The target is the CRISPR-associated endoribonuclease Cas2 from Pseudomonadota.

Target sequence: MSALYLVVISYDIAHPKRLNRVAKVLETAGVRVQKSVFECGLTPDGLIALRLRLRRLINPQEDHILITPVCGRCRYHIQWQGKIPGAPNAPYWIV

Starting nanobody, numbered sequentially along the chain: QVQLQESGGGLVQAGGSLRLSCAASGNIDRDDIMGWYRQAPGKEREFVAGIDYDGFTLYADSVKGRFTISRDNAKNTVYLQMNSLKPEDTAVYYCAVIKGGGVAISNVKSYWGQGTQVTVSS

Co-folded model of the target and the binder:
Amino acid sequence: MSALYLVVISYDIAHPKRLNRVAKVLETAGVRVQKSVFECGLTPDGLIALRLRLRRLINPQEDHILITPVCGRCRYHIQWQGKIPGAPNAPYWIV
Amino acid sequence: QVQLQESGGGLVQAGGSLRLSCAASGNIDRDDIMGWYRQAPGKEREFVAGIDYDGFTLYADSVKGRFTISRDNAKNTVYLQMNSLKPEDTAVYYCAVIKGGGVAISNVKSYWGQGTQVTVSS
């Protein structure tokens, strides 16, 4: 499988050290689009590696990670309101 | 480079069990994931189960509760215990290593064995 999947990863991590570690891992997988939300383009194997790496970092009784696959056609319908991440320090908007 | 050799496949009746083994040789790091994929005729290869060096596991929903992955780090060997087998489990099962150490998640690379046939008769 060589296709990249778009996944949106949002998280709610209770402790600052775990929060920082989760964010650092996600920075290797994708682009931060909100405070606790990343967009990641991953192969199926990349997603497996990411899931296991995150599982080692979180406390499942306190922390939550939501992984939402976005189909190829659906990504063209994503809409934004408010402050737009396409500012100079958020190049995600320049596609 | 990593080389993988699967064993333990065969023919079994529905409801039966099989245990697959896969010995890895070559460079296996602590950040690498070992696992199993399968490919049924006419279908895409799909993830079955994975395990990291520390024993954390992931399973596909279709096999959760029936299959158990385990790993012997001293032997660089991964096992897949398959219970309550169904005809839908019929496939070639591939051992895999996902190299994740030192690289961005978006750039991980997988190595595959040659596969072992599992056939579950109805």

Every structure here is a prediction, and every effect on binding is judged from the computed interface rather than measured.

## Round 1: I98→M

What happens when I98→M puts a longer, more flexible side chain in the binder's CDR3? The modelled interface holds steady, so the starting design remains the parent, the best design so far and the base for the next mutation. Methionine rests against target D45 and I48 just as isoleucine does, suggesting that either nonpolar shape serves.

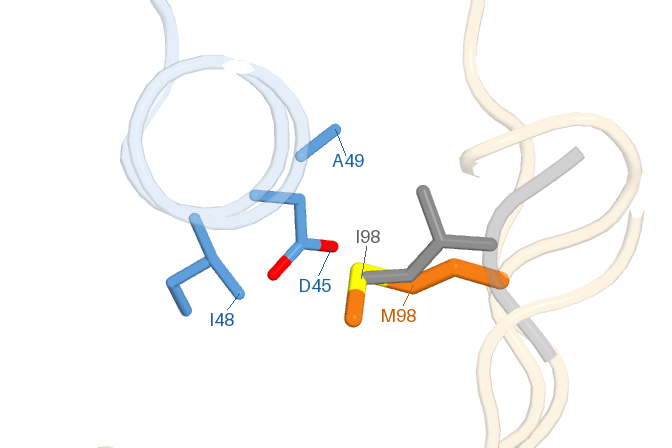
I98→M beside target D45, I48 and A49, with the old side chain in gray, the new one in orange and target residues in blue. Each close-up shows one of several predicted models, with close polar atoms joined by dashes; a bond that most other predictions lack is treated as absent in the text.

## Round 2: S110→T

Does the methyl group added by S110→T in CDR3 matter? The design is predicted to bind better and becomes the parent. Both serine and threonine hydrogen-bond to target D45, so the contacts do not explain the gain. Threonine's branch may hold the hydroxyl more firmly in place.

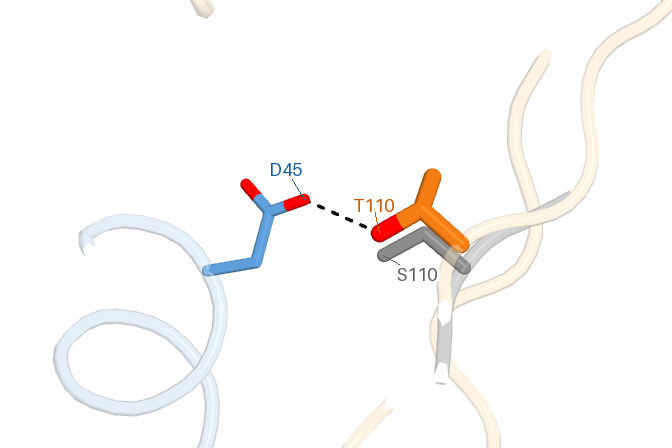
S110→T next to target D45.

## Round 3: I33→F and V103→I

How about enlarging two nonpolar residues, with I33→F in CDR1 and V103→I in CDR3? The modelled interface deteriorates, and both are dropped. In the parent, I33 sits against target A49 and L52, while V103 only grazes target T28. The variant cannot be placed reliably on the target. Crowding by the phenyl ring is plausible, though neither mutation is tested alone.

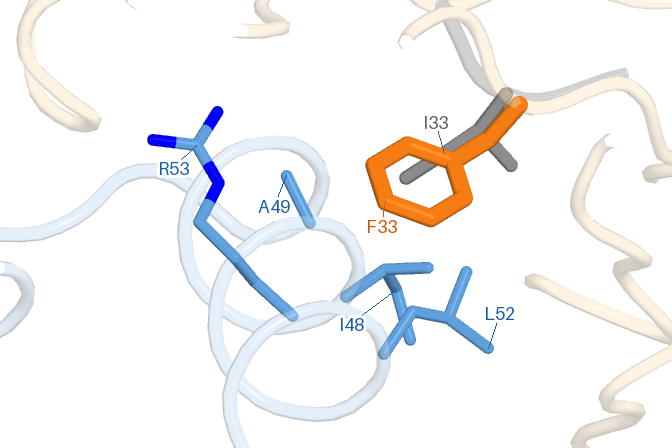
I33→F with target I48, A49, L52 and R53.

## Round 4: D31→E and L58→E

What do two glutamates, from D31→E in CDR1 and L58→E in CDR2, do opposite an arginine-rich helix? Predicted binding is about the same, and the parent stays. Binder residue 31 only brushes target R53 either way. L58 lies against target I48, R51 and L52; glutamate gives up I48, keeps the others and forms a salt bridge with R51. The charge pair may offset the lost nonpolar contact.

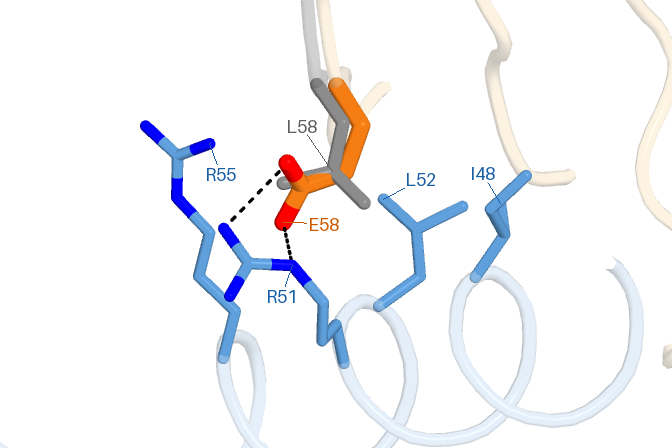
L58→E among target I48, R51, L52 and R55.

## Round 5: D52→T

What follows when D52→T removes a charge from CDR2? The modelled interface is essentially unchanged, so aspartate is retained. D52 forms a salt bridge with target R56 in the starting model but hardly reaches it in this parent. Threonine leans on target L52 instead, and binder I105 picks up contact with target R53. The charge at this position appears dispensable here.

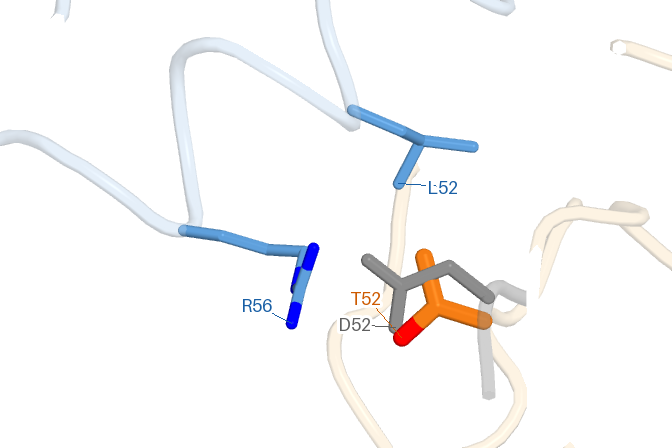
D52→T near target L52 and R56.

## Round 6: I98→F and V108→I

Does extra bulk in CDR3, from I98→F and V108→I, change the fit? The pair is predicted to bind about as well as the parent and is not kept. At binder position 98, the ring adds target I48 to the existing contact with D45. Binder V108 nestles against target D45 and G46, whereas isoleucine only skims them and A49. A gain and a loss may be cancelling.

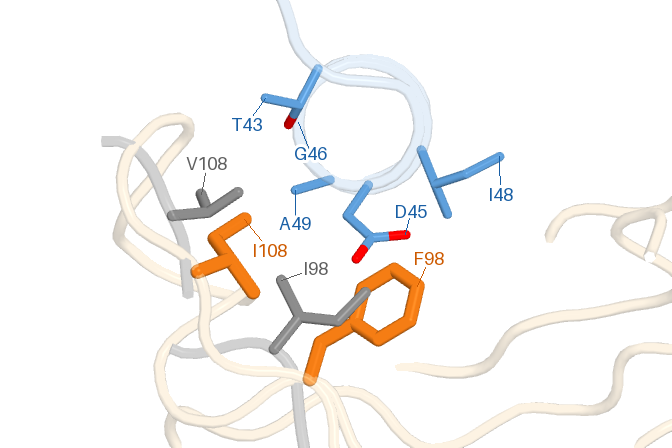
V108→I and I98→F with target T43, D45, G46, I48 and A49.

## Round 7: I105→F

And an aromatic ring elsewhere in CDR3, through I105→F? The modelled interface improves, giving a new parent. Isoleucine here contacts target A29 and L50. Phenylalanine keeps both and also reaches V25, G46, A49 and R53, spanning two helical stretches of the target. The small alanines and glycine probably leave room for a broad ring to cover nonpolar surface.

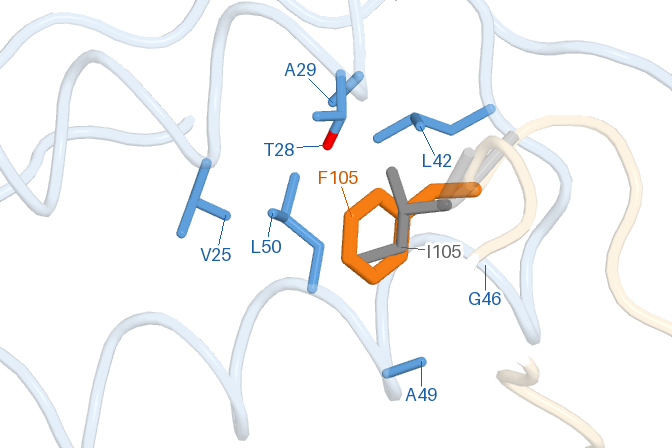
I105→F amid target V25, T28, A29, L42, G46, A49 and L50.

## Round 8: I33→L and D52→K

What if I33→L moves a side-chain branch while D52→K reverses a charge? The variant is predicted to bind far worse and is discarded. In the parent, I33 meets target A49 and L52, and D52 forms a salt bridge with target R56. No dependable arrangement emerges for the variant. Lysine could be repelled by that arginine, but a poor fit of leucine could also contribute.

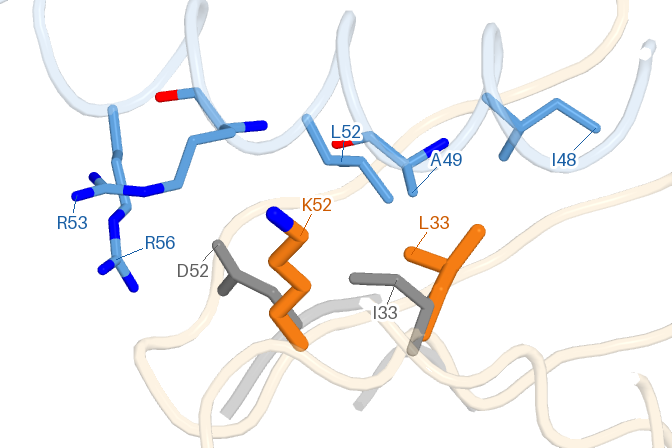
I33→L and D52→K laid onto the parent's pose, with target I48, A49, L52, R53 and R56.

## Round 9: D31→S

How does CDR1 respond when D31→S trades an acid for a small hydroxyl side chain? Predicted binding hardly moves, and D31 stays. Neither residue keeps a consistent contact with the target in these models, which probably explains the indifference.

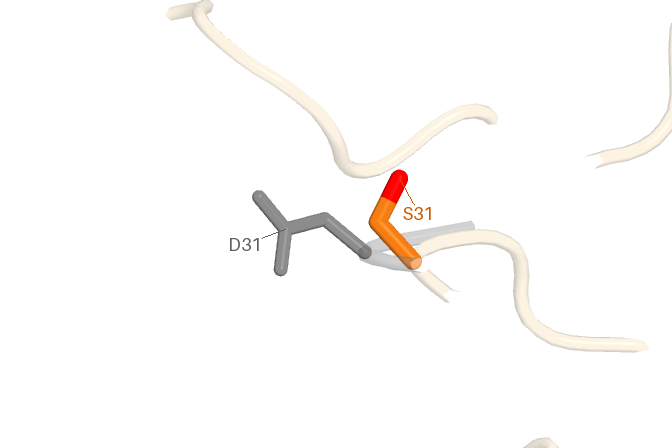
D31→S, with no target residue close enough to be drawn.

## Round 10: D54→Y and L58→V

What comes of growing one CDR2 residue and shrinking another, with D54→Y and L58→V? The modelled interface comes out about level, and the parent stands. Tyrosine replaces the salt bridge to target R56 with packing against it. Valine keeps target R51 and L52 but loses I48. Meanwhile, target R53 gains a salt bridge from binder D31 and a hydrogen bond from the backbone of binder G100, which may compensate.

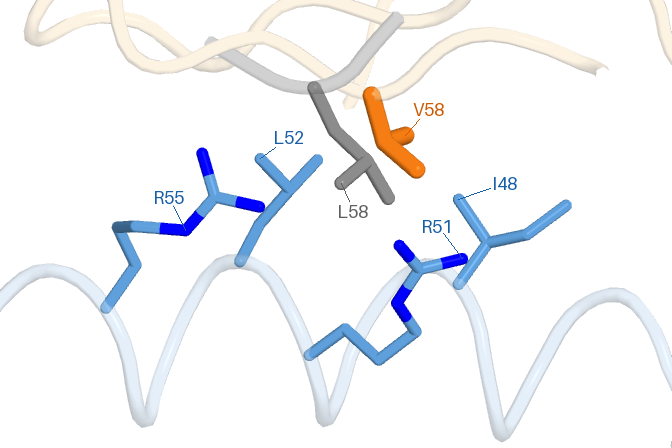
L58→V facing target I48, R51, L52 and R55.

## Round 11: F105→Y

Does a hydroxyl on the CDR3 ring, from F105→Y, make a difference? The design is predicted to bind much as before, so phenylalanine remains. Tyrosine preserves the contacts with target A29, G46, A49 and L50 while losing V25 and R53. The patch that both rings cover may be the part that matters most.

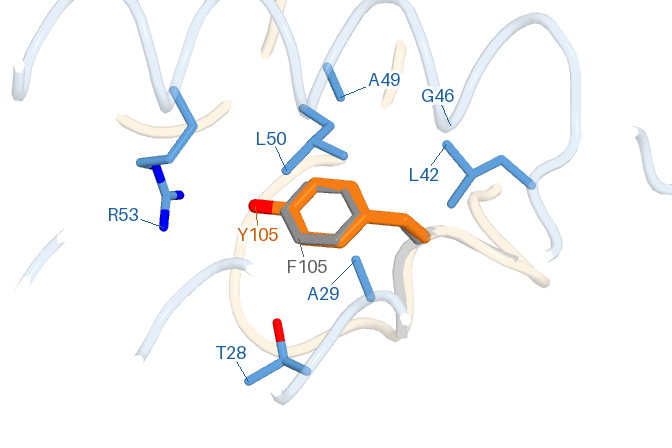
F105→Y with target T28, A29, L42, G46, A49, L50 and R53.

## Round 12: I98→E and S106→Y

How does CDR3 fare with an acid from I98→E and a ring from S106→Y? The modelled interface deteriorates sharply, and neither is kept. The parent's I98 lies against target D45 and I48, while its S106 lightly touches target L4, G41, L42 and T43. The variant's placement is too uncertain to read contacts from. Glutamate may be repelled by target D45, tyrosine may lack room, or both.

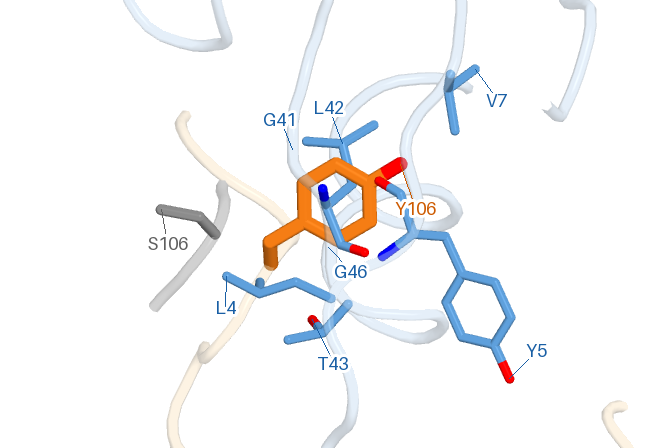
S106→Y overlaid on the parent's pose, with target L4, Y5, V7, G41, L42, T43 and G46.

## Round 13: I33→V and A104→S

What about trimming CDR1 with I33→V and adding a hydroxyl to CDR3 with A104→S? Together they are predicted to bind better, and both pass into the new parent. Their own contacts do not show why: valine still meets target A49 and L52, and serine, like alanine, only grazes target T28.

Elsewhere, binder D31 gains packing and a salt bridge with target R53, binder D54 settles against target R56, and binder F105 loses target G46. A smaller residue 33 might let the acids approach the arginines, but neither mutation can be credited alone.

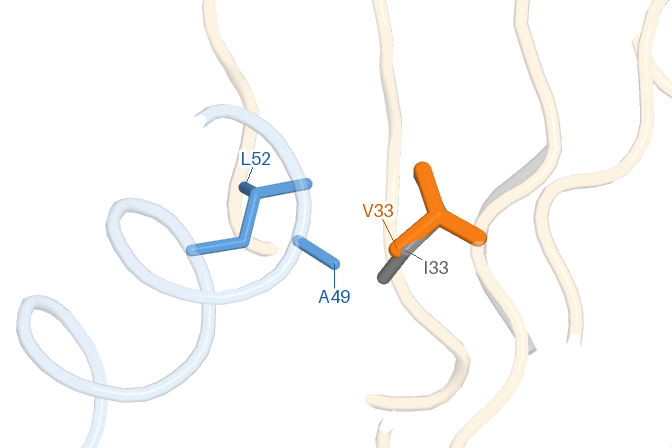
I33→V against target A49 and L52.

## Round 14: D52→F and D54→Y

What happens if D52→F and D54→Y turn two CDR2 acids into aromatics? Predicted binding is far worse, and the parent is kept. Its D54 both packs and pairs charges with target R56, while its D52 skims target L52 and R56. The variant finds no convincing position on the target. Since D54→Y is tolerated in round 10, suspicion falls on F52 or on replacing both acids at once, although the backgrounds differ.

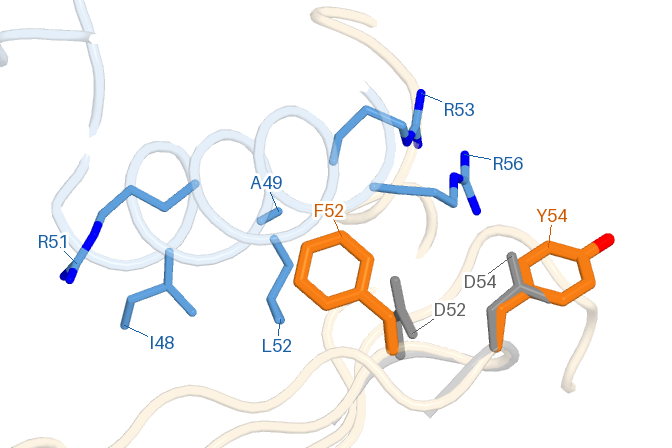
D54→Y and D52→F superimposed on the parent's pose, with target I48, A49, R51, L52, R53 and R56.

## Round 15: G101→T

Does giving a CDR3 glycine a side chain, through G101→T, shift the balance? The modelled interface is about as good as before, and glycine stays. Threonine turns a marginal contact with target R53 into a hydrogen bond, but binder I98 loses its packing against target I48. The new bond may be paid for elsewhere in the loop.

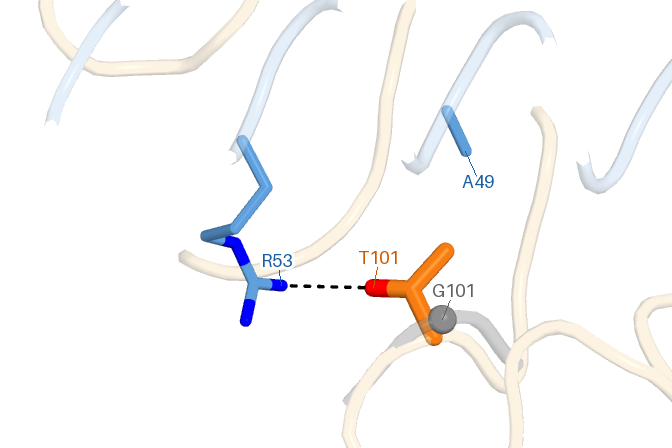
G101→T near target A49 and R53.

## Round 16: D52→S and G101→L

What results from pairing D52→S in CDR2 with G101→L in CDR3? This design is predicted to bind worse and is set aside. Serine retains only a faint touch on target L52, losing R56, and leucine makes no lasting contact where glycine brushes target R53.

Binder F105 regains target G46 but loses its backbone hydrogen bond with target T28. Binder S106 loses its bond to the backbone of target A29, and binder D54 its packing on target R56. Because D52→T is tolerated earlier, leucine disturbing CDR3 is a reasonable but unproven explanation.

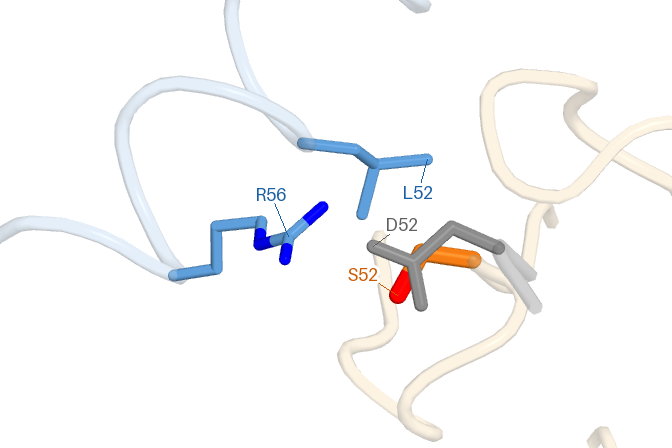
D52→S beside target L52 and R56.

## Round 17: D31→R

What does the CDR1 charge reversal D31→R do? The modelled interface deteriorates, so aspartate is retained. In this parent, D31 rests on target R53 and forms salt bridges with R53 and R56, whereas arginine scarcely reaches R53. Binder F105 regains target G46, but the hydrogen bonds from binder F105 and S106 to the backbone of target T28, A29 and G41 disappear.

Lost attraction and added repulsion are the likely causes. The neutral result for serine in round 9 fits, since serine is uncharged and D31 has no steady partner in that parent.

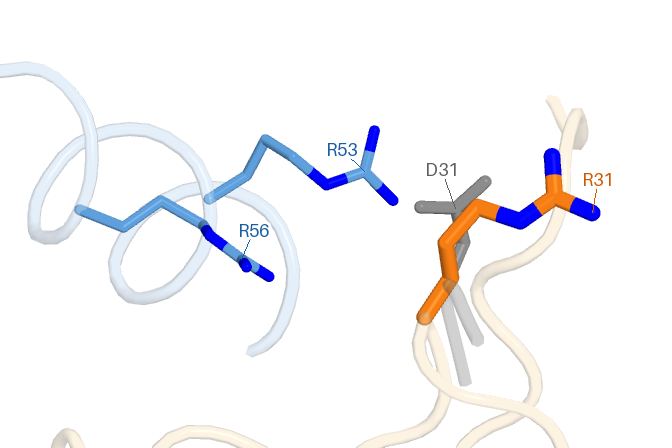
D31→R opposite target R53 and R56.

## Round 18: T57→V and G101→D

How do T57→V in CDR2 and G101→D in CDR3 work together? They are predicted to bind worse, and neither is adopted. Binder residue 57 keeps its hydrogen bond to target R55, which uses the binder's backbone. Aspartate 101 finds no stable partner, despite glycine's slight contact with target R53.

Binder D52 gains a salt bridge with target R56, and binder V103 a backbone hydrogen bond to target T28. However, binder D54 stops packing on R56, and binder F105 and S106 lose their bonds to the backbone of target T28 and A29. The resemblance to round 16 suggests that some side chains at position 101 unsettle the loop, though neither round isolates this.

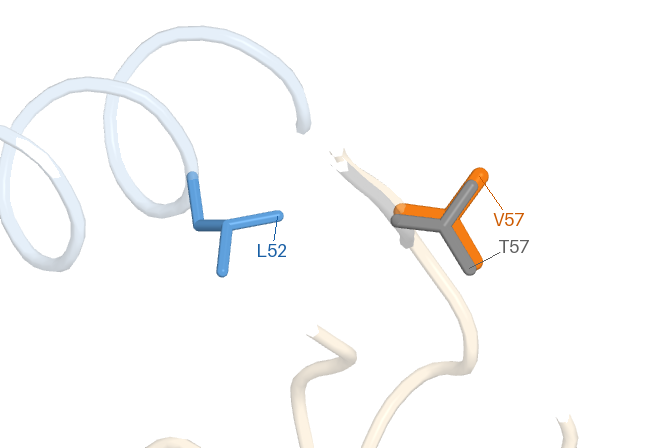
T57→V near target L52.

## The resulting design

The best design overall comes from round 13 and carries I33→V, A104→S, I105→F and S110→T. It is predicted to bind far better than the starting nanobody, with moderate confidence in the modelled interface.

Final sequence: QVQLQESGGGLVQAGGSLRLSCAASGNIDRDDVMGWYRQAPGKEREFVAGIDYDGFTLYADSVKGRFTISRDNAKNTVYLQMNSLKPEDTAVYYCAVIKGGGVSFSNVKTYWGQGTQVTVSS

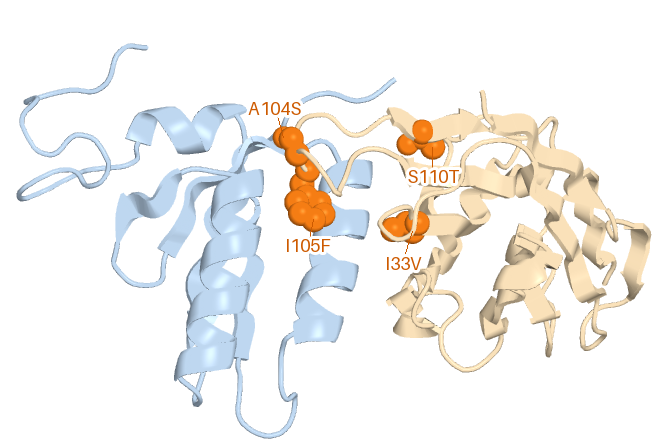
The whole final complex, with the target in pale blue, the binder in pale orange and side chains that differ from the start as orange spheres.

## What this target wants from a binder

The predictions favor nonpolar cover along the target helix from D45 to R56. An aromatic ring at binder position 105 spans target A49 and L50 and the neighboring helix at V25 and A29; tyrosine does about as well as phenylalanine despite covering less. Binder V33 sits on target A49 and L52, while binder F47, L58 and I98 gather around target I48. Positions 58 and 98 accept several substitutes without gain.

The favored polar residues match the charges at either end of that helix. Binder Y37 and T110 offer hydroxyls to target D45, with threonine preferred to serine at 110. Acidic D31 and D54 on the binder meet the target's R53 and R56, beside binder F56 lying on target R55 and R56. The best model also keeps CDR3 hydrogen-bonded to the target backbone through F105 and S106.

The predictions argue against a positive charge at binder position 31. Less directly, because the evidence comes from paired mutations, they discourage leucine or phenylalanine at 33, lysine or phenylalanine at 52, glutamate at 98, leucine or aspartate at 101, and tyrosine at 106.